# Recognition of a Clostridium HNH Protein by a Nanobody

A surface that mixes greasy and charged groups poses a double problem: a binder must cover the nonpolar side chains closely without stranding the polar ones. The site studied here, on an HNH domain-containing protein from Clostridium, was such a surface, made largely of helices and loops. All structures and effects below came from calculation, with none measured by experiment.

Target sequence: MDEIKLCEICGSNHLIETHHVIKRKQAKYLENCKLNLINLCWDHHKGTYGVHGKYGHALDQKLKADLQRNFETIFGYKEEFTREDIRKHLGISQGDVNKLCRTLKSQGGIFYQEDIIRACMGGKLVIEEGVNNEGYKNQILGC

Starting nanobody: EVQLVESGGGVVQPGGSLRLSCVASRIIFRINVMAWYRQTPGNQRDWLATITFNGNAIYADSVKGRFTVSRDNAKNTVYLQMNSLRPEDTALYYCRDATGKYWGQGTLVTVSS

A model of the two together, with the target as the first chain:
Amino acid sequence: MDEIKLCEICGSNHLIETHHVIKRKQAKYLENCKLNLINLCWDHHKGTYGVHGKYGHALDQKLKADLQRNFETIFGYKEEFTREDIRKHLGISQGDVNKLCRTLKSQGGIFYQEDIIRACMGGKLVIEEGVNNEGYKNQILGC
Amino acid sequence: EVQLVESGGGVVQPGGSLRLSCVASRIIFRINVMAWYRQTPGNQRDWLATITFNGNAIYADSVKGRFTVSRDNAKNTVYLQMNSLRPEDTALYYCRDATGKYWGQGTLVTVSS
């Protein structure tokens, strides 16, 4: 039995659709990644201030910033990962992790934290005012 | 903005067990990624474990095999089961949603005879 879907911004049940935070064209390997999917009502999806609406830039940037923090927390505990680590941590298929890893440089089957996070963001990290990637890493690790 | 509240701390003897809870204040939010940390006086917070919405769990080496993180999505709650507790596990324990900005008050675990 499927869960009742509500807008993850406001709790509305009106015209709920699943939105890909990082679009398929930017990162096909995240198409089925649950972390990349968010349920939005009409107002937050296609309405004037929704992610696809005329004034939706602020919400879109917030969703991307939140997604990046999720990835930084998942991968922030060490610098080097195997393909299997990436697959398990993202909860994606073998086919999708293979696609992701083809975008990355590796040495001996080892992939690097910063490259993984960037690929998970479709190649484009979110930069919040006054914080760089090292600042986020320290914040995620509780420093 | 989701607020998480830690509970379940207490005093136990070495070798004992405790289960900590981390409850979201708003039921409409899905906790996508949550992590447990602990802190002793004068030290930085140590990362312990991370769990995703689909139940994938990652552990620090210092607690692997003794601690288990789990989640109950229907209750919007994440748990930390701590077994084989040692005096060095004495600390304030925190949970934090990965997208959150602030720390809660934590829940105190004391392991002593």

Residues are numbered sequentially along each chain, not by an antibody scheme. At the outset, the binder's V33 lay against the target's helical L35, N70, T73 and I74. The binder's T52 and I58 covered the target's I74, Y77 and H89, its A98 and T99 met the target's D66, N70 and T73, and its R30 formed a salt bridge with the target's E8.

Each candidate carried replacements in the binder and was compared with the parent sequence, the best design up to that point.

## 1. I58M+K101W

The upshot for I58M+K101W was far weaker predicted binding. In CDR2, methionine kept isoleucine's contacts with the target's Y77 and H89 and added I74. In CDR3, tryptophan lay against the target's R69 and Q139, where lysine had only grazed R69. These added contacts did not explain the loss.

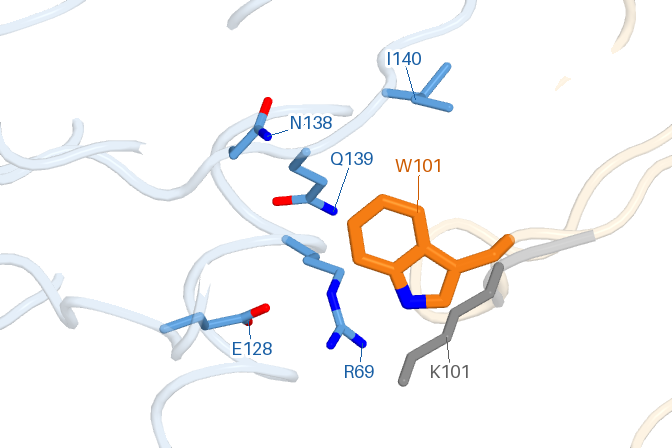
K101W near the target's R69 and Q139, with the old side chain gray, the new one orange and target residues blue. Dashes in these pictures mark polar contacts in a single prediction; the text goes by what most predictions agree on, which may be fewer bonds.

## 2. T52I+I58Y+G100N

Against the target, T52I+I58Y+G100N performed far worse than the parent in the prediction. No reliable binding arrangement emerged. Two CDR2 residues on the target's I74, Y77 and H89 had grown, and a flexible CDR3 glycine near its R69 had been lost, but the blame could not be apportioned.

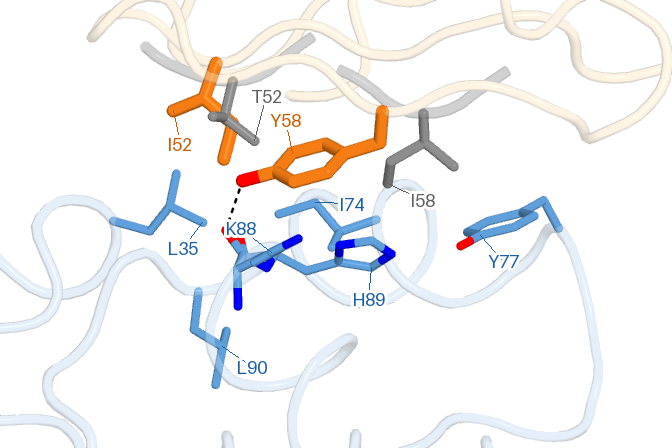
I58Y and T52I beside the target's I74, Y77 and H89.

## 3. I28V+I58T+A98G

When I28V+I58T+A98G was introduced, predicted binding weakened greatly. Residue 28 in CDR1 lost the target's G11, and T58 merely brushed its H89. G98 exchanged packing on the target's N70 and T73 for a backbone hydrogen bond to T73, and the binder shifted. Every replacement removed nonpolar surface, a plausible cause.

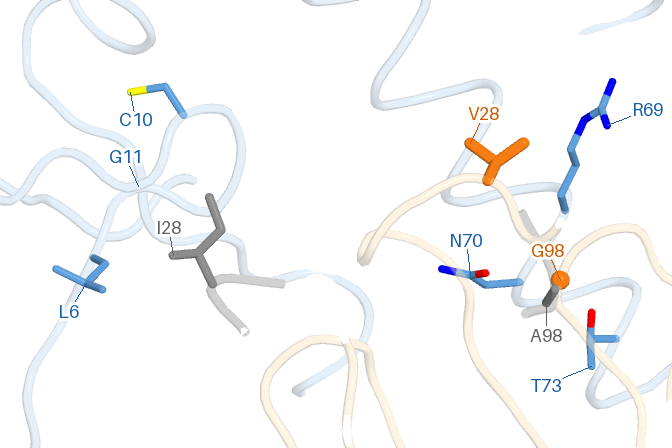
A98G and I28V with the target's G11, N70 and T73.

## 4. V33S+T52Y

From what the model said, V33S+T52Y likely diminished binding severely. The complex could not be placed with confidence. Serine withdrew a nonpolar group from CDR1, while tyrosine put a large ring where threonine had met the target's I74. Either could have spoiled the fit.

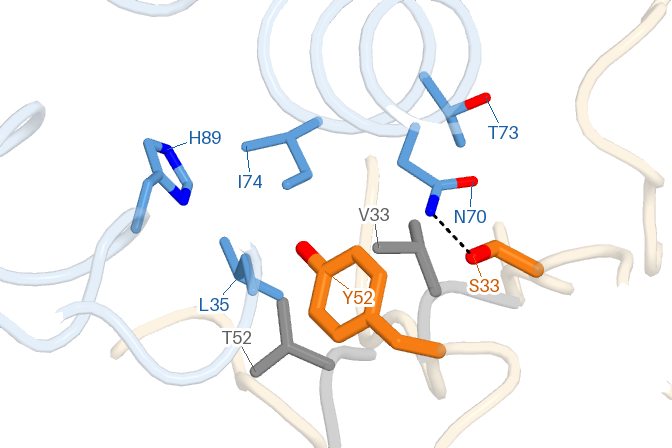
V33S and T52Y among the target's L35, N70, T73 and I74.

## 5. I58F+A98F

With I58F+A98F in place, the modelled binder appeared to fall far short of the parent. It shifted, and F58 lay on the target's L35 and G91 instead of Y77 and H89. F98 leaned on the target's R69, with a backbone hydrogen bond to T73, but lost alanine's packing on N70 and T73. Perhaps the ring at 98 was too large to sit against that helix.

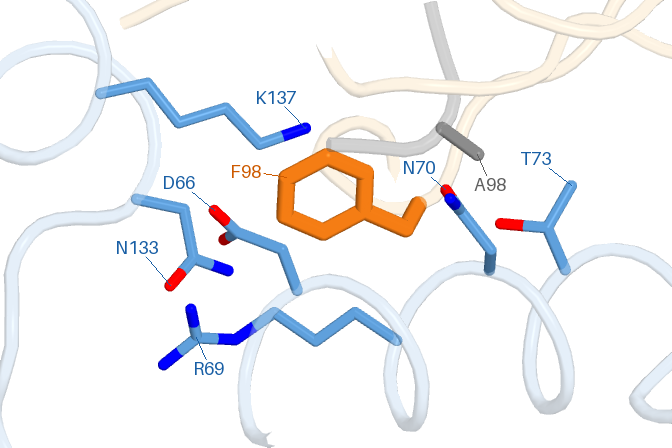
A98F beside the target's R69, N70 and T73.

## 6. V33I+I58S

For V33I+I58S, the computed verdict was severe impairment. No dependable complex was obtained. Isoleucine enlarged a residue already surrounded by target side chains, and serine removed most of the cover over the target's Y77 and H89. The effects could not be separated.

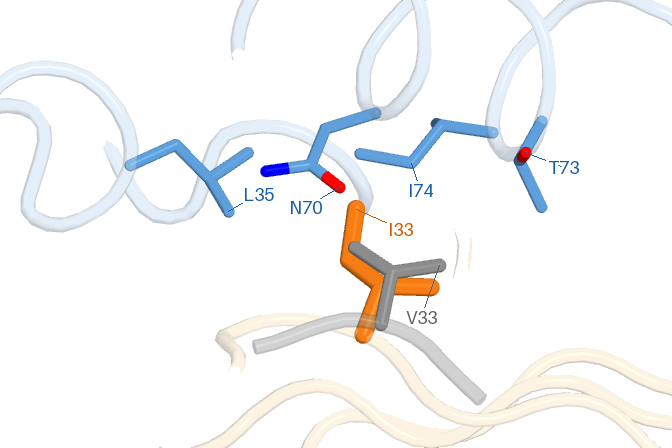
V33I facing the target's L35, N70, T73 and I74.

## 7. V33A+A98I

The V33A+A98I variant was expected to bind far less well. Its placement, too, was uncertain. Both original residues had rested on the target's N70 and T73, and shrinking one while enlarging the other apparently did not preserve that fit.

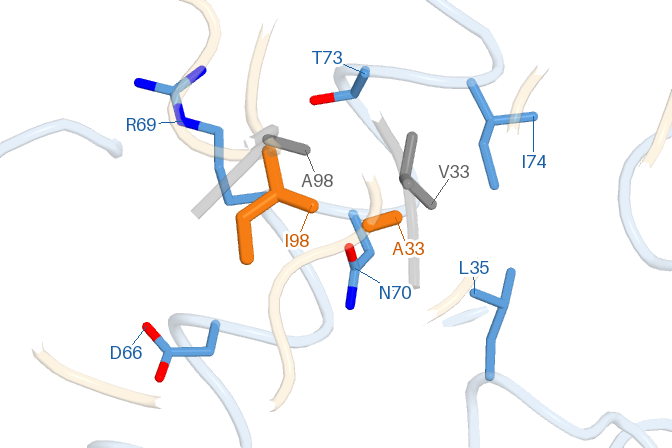
A98I and V33A around the target's N70 and T73.

## 8. T50N+R96K

Against the target, T50N+R96K fared far worse than the parent in the model. T50 in CDR2 and R96 in CDR3 had made only glancing contacts. N50 hydrogen-bonded to the backbone of the target's I74, while K96 just reached T73. The binder moved, however, and its residues 52, 58 and 98 lost their packing on the target's I74, Y77 and T73, respectively. The new bond seemed poor compensation.

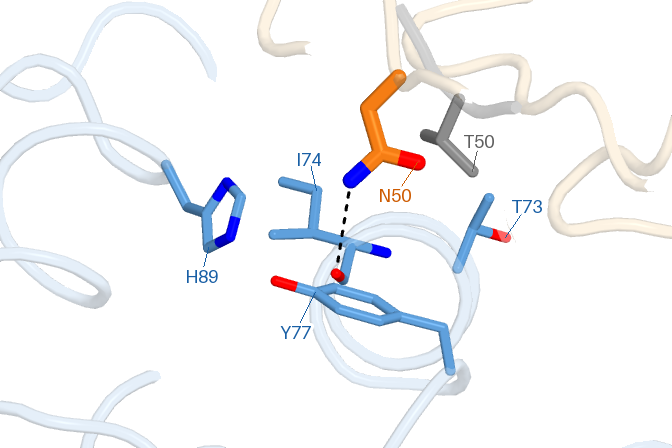
T50N near the target's T73 and I74.

## 9. N32M+V33N

Once N32M+V33N was introduced, computed binding dropped sharply. M32 in CDR1 remained as peripheral as the asparagine before it. N33 hydrogen-bonded to the target's N70 and still met T73 and I74, but no longer L35, and the binder's A98 lost the target's T73. An amide may have been costly to bury where valine had fitted. The parent was still the starting sequence.

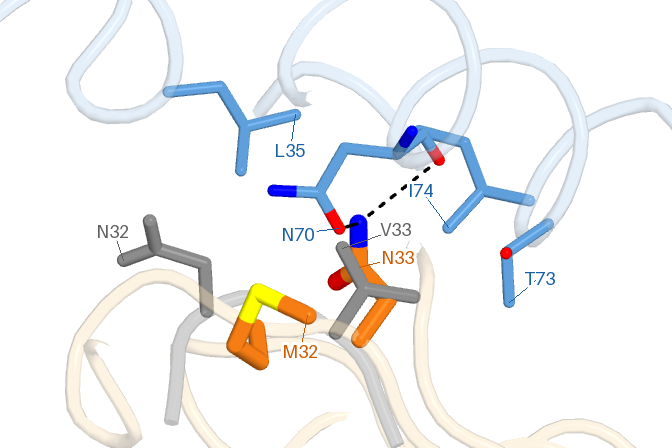
V33N and N32M next to the target's L35 and N70.

## 10. F29Y+N54D

According to the model, F29Y+N54D likely enhanced binding. Residue 29 in CDR1 only skimmed the target's E8, before and after. In CDR2, N54 had lacked a lasting partner, whereas D54 lay against the target's K34 and formed a salt bridge with it. That charge pairing was the likelier source of the gain, though it was not tested alone. This candidate became the parent.

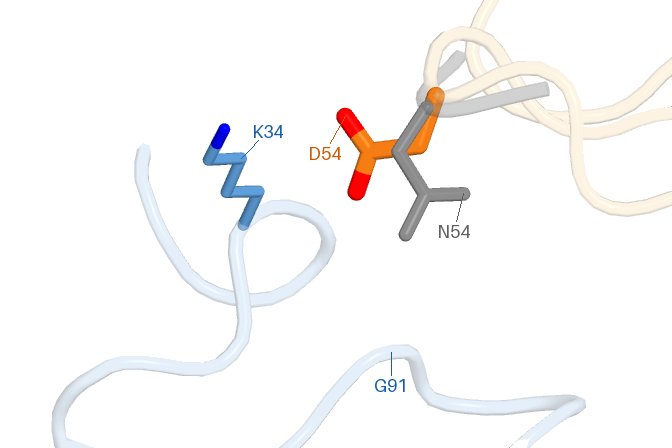
N54D with the target's K34 and G91.

## 11. T50D+D54N+K101G

With T50D+D54N+K101G in place, the binder was predicted to underperform the parent badly. No trustworthy arrangement was found. The reversion removed the charge paired with the target's K34, but the starting design had docked with N54. Suspicion therefore also fell on the new acid near the target's T73 and the glycine in CDR3.

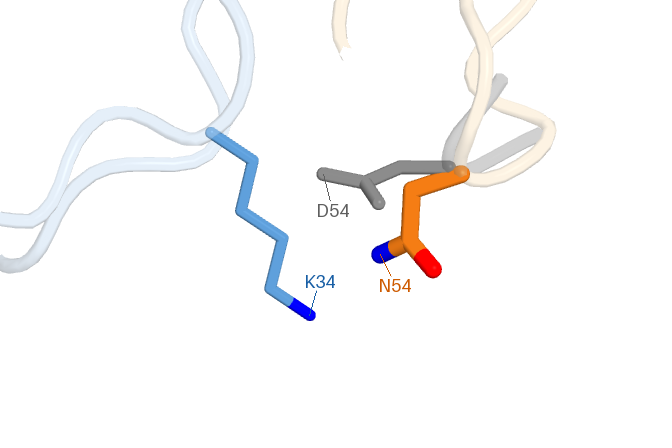
D54N by the target's K34, with the variant superimposed on the earlier design's pose.

## 12. I28T+I58F+K101D

For I28T+I58F+K101D, the predicted verdict was improvement. T28 traded packing on the target's C10 and G11 for a hydrogen bond to its E8 backbone. F58 covered the target's I74, Y77 and H89, as isoleucine had in the parent, now with a ring facing aromatic neighbours. Unlike lysine, D101 rested on the target's R69, where an acid should be electrostatically more welcome.

The binder's R96 gained a hydrogen bond to the target's T73, although R30 lost its salt bridge. All three replacements were carried forward, showing that I58F, part of the failed candidate 5, was acceptable in other company.

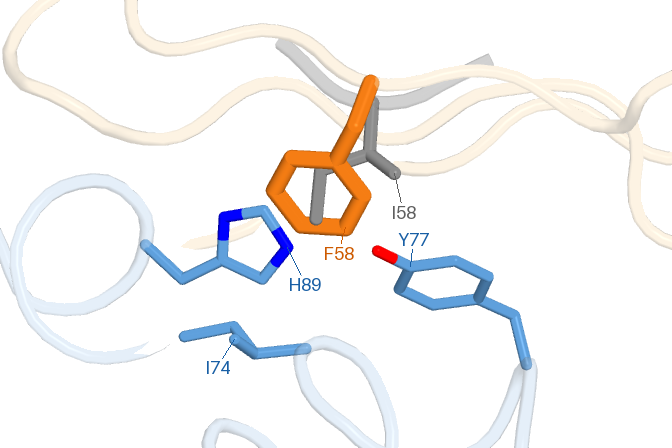
I58F against the target's I74, Y77 and H89.

## 13. R30L+T52F

The R30L+T52F variant came out far weaker in predicted binding. The model offered no settled complex. Leucine could not reproduce the arginine side chain's polar bonding near the target's K34, and phenylalanine, like tyrosine earlier, may have been too bulky beside its I74.

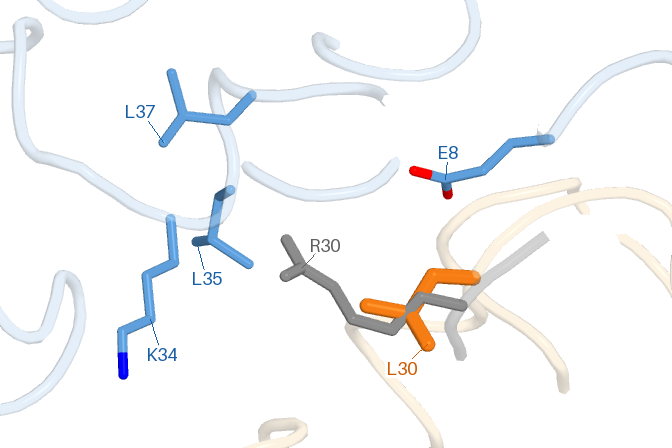
R30L near the target's E8, K34 and L37, with the variant superimposed on the earlier design's pose.

## 14. T28S+T99L

Against the target, T28S+T99L was computed to perform worse than the parent. S28 lost the bond to the target's E8 backbone. L99 packed on the target's D66 and R69 but gave up threonine's hydrogen bonds to N70, suggesting that the hydroxyl mattered. As the binder shifted, R30 regained its salt bridge and D54 lost its own.

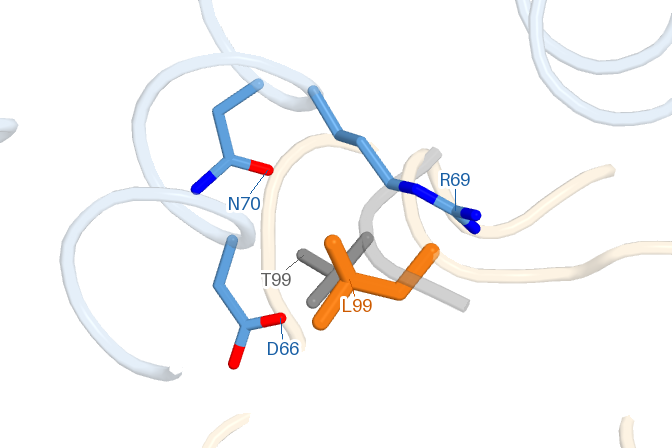
T99L with the target's D66, R69 and N70, showing the old binder superimposed on the new pose.

## 15. N32L+T52I

When N32L+T52I was introduced, predicted binding improved. L32 met the target's L35 as asparagine had, but offered a better-matched nonpolar surface. I52 extended threonine's contact with the target's I74 to H89. The binder resettled, restoring the salt bridge from R30 to the target's E8 while T28 and Y29 let go of that residue. Both replacements were retained, so T52I alone had probably not doomed candidate 2.

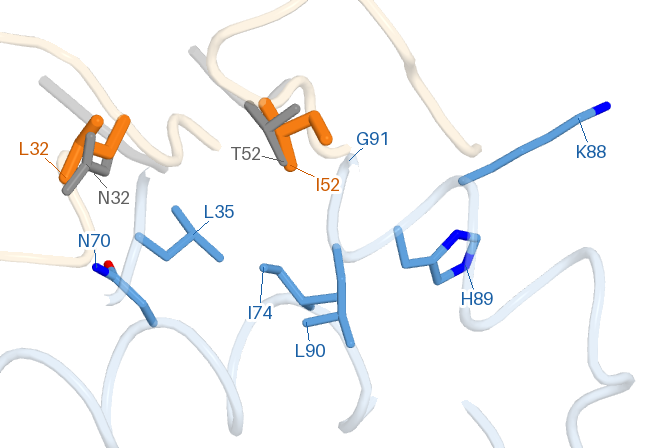
T52I and N32L beside the target's L35, I74 and H89.

## 16. R30Y+I52N+R96Y

By the model's account, R30Y+I52N+R96Y likely reduced binding greatly. Y30 lost the salt bridge to the target's E8 and the bonds to its K34 and L37 backbone. N52 exchanged nonpolar packing for hydrogen bonds to the backbone of the target's K88 and H89. Y96 removed a like charge near the target's R69, but also the bond to T73. The losses apparently outweighed these compensations.

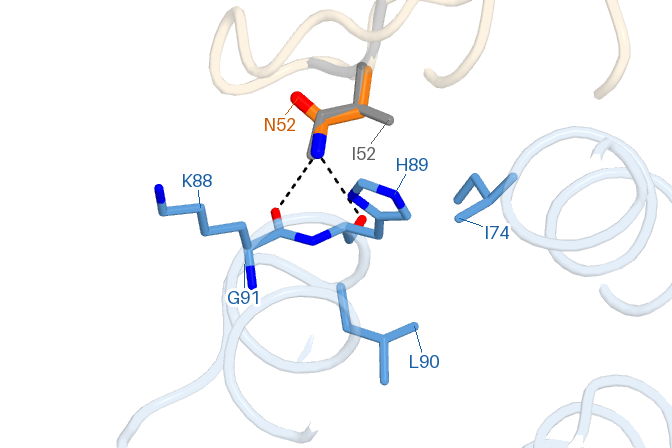
I52N near the target's I74, K88 and H89.

## 17. L32V+F53T+F58L

With L32V+F53T+F58L in place, the modelled binder appeared to trail the parent. The binder shifted, and V32 scarcely reached the target's L35. In CDR2, F53 had spanned the target's K34, L35, L90 and G91, whereas threonine held none of them. L58 kept the same partners as phenylalanine, so lost coverage at 32 and 53 was the more evident explanation.

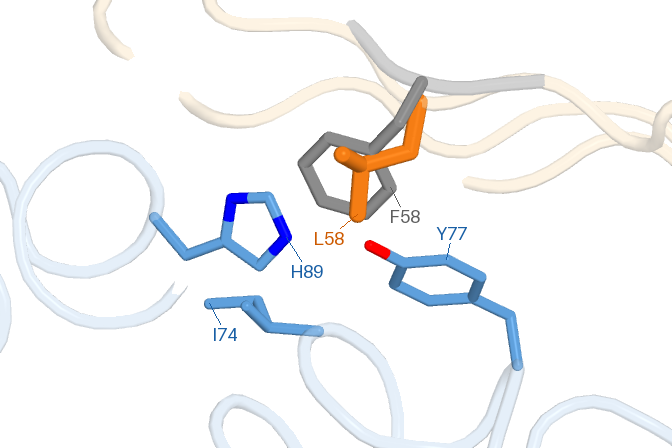
F58L with the target's I74, Y77 and H89, showing the old binder superimposed on the new pose.

## What the target asked of a binder

Candidate 15 was the best overall, with a confidently modelled interface and far better predicted binding than the start. It carried I28T+F29Y+N32L+T52I+N54D+I58F+K101D.

Final nanobody: EVQLVESGGGVVQPGGSLRLSCVASRITYRILVMAWYRQTPGNQRDWLATIIFDGNAFYADSVKGRFTVSRDNAKNTVYLQMNSLRPEDTALYYCRDATGDYWGQGTLVTVSS

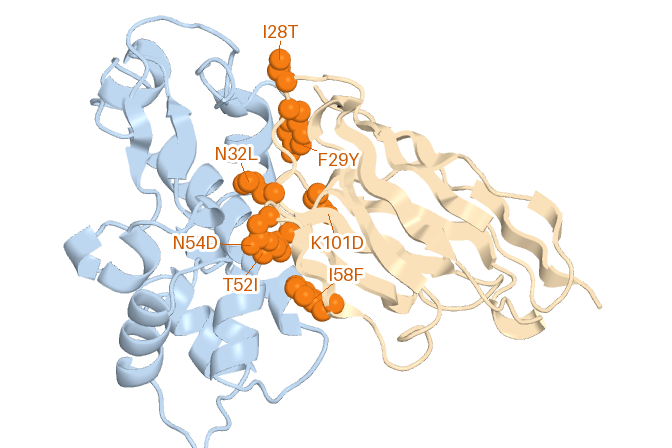
The final complex, with the target pale blue, the binder pale orange and side chains that differ from the start as orange spheres.

Replacements always came in groups, so preferences at single positions remained inferences. The predictions favored a nonpolar core: the binder's L32 on the target's L35, V33 and a small A98 against the helix bearing N70 and T73, and I52 on I74 and H89. Aromatic binder residues completed it, with F53 over the target's L35 and L90, and F58 and framework W47 on its Y77.

Around this core, they favored the binder's R30 paired with the target's E8, N56 bonded to the K88 backbone, R96 to T73, and T99 to N70. Binder acids at 54 and 101, near the target's K34 and R69, accompanied gains, although the D54 salt bridge was not among the final design's main contacts.

The predictions disfavored every candidate that replaced the binder's R30, V33 or A98, put an aromatic ring at 52, or put a small polar residue at 53 or 58. New hydrogen bonds did not rescue candidates that gave up packing in the core.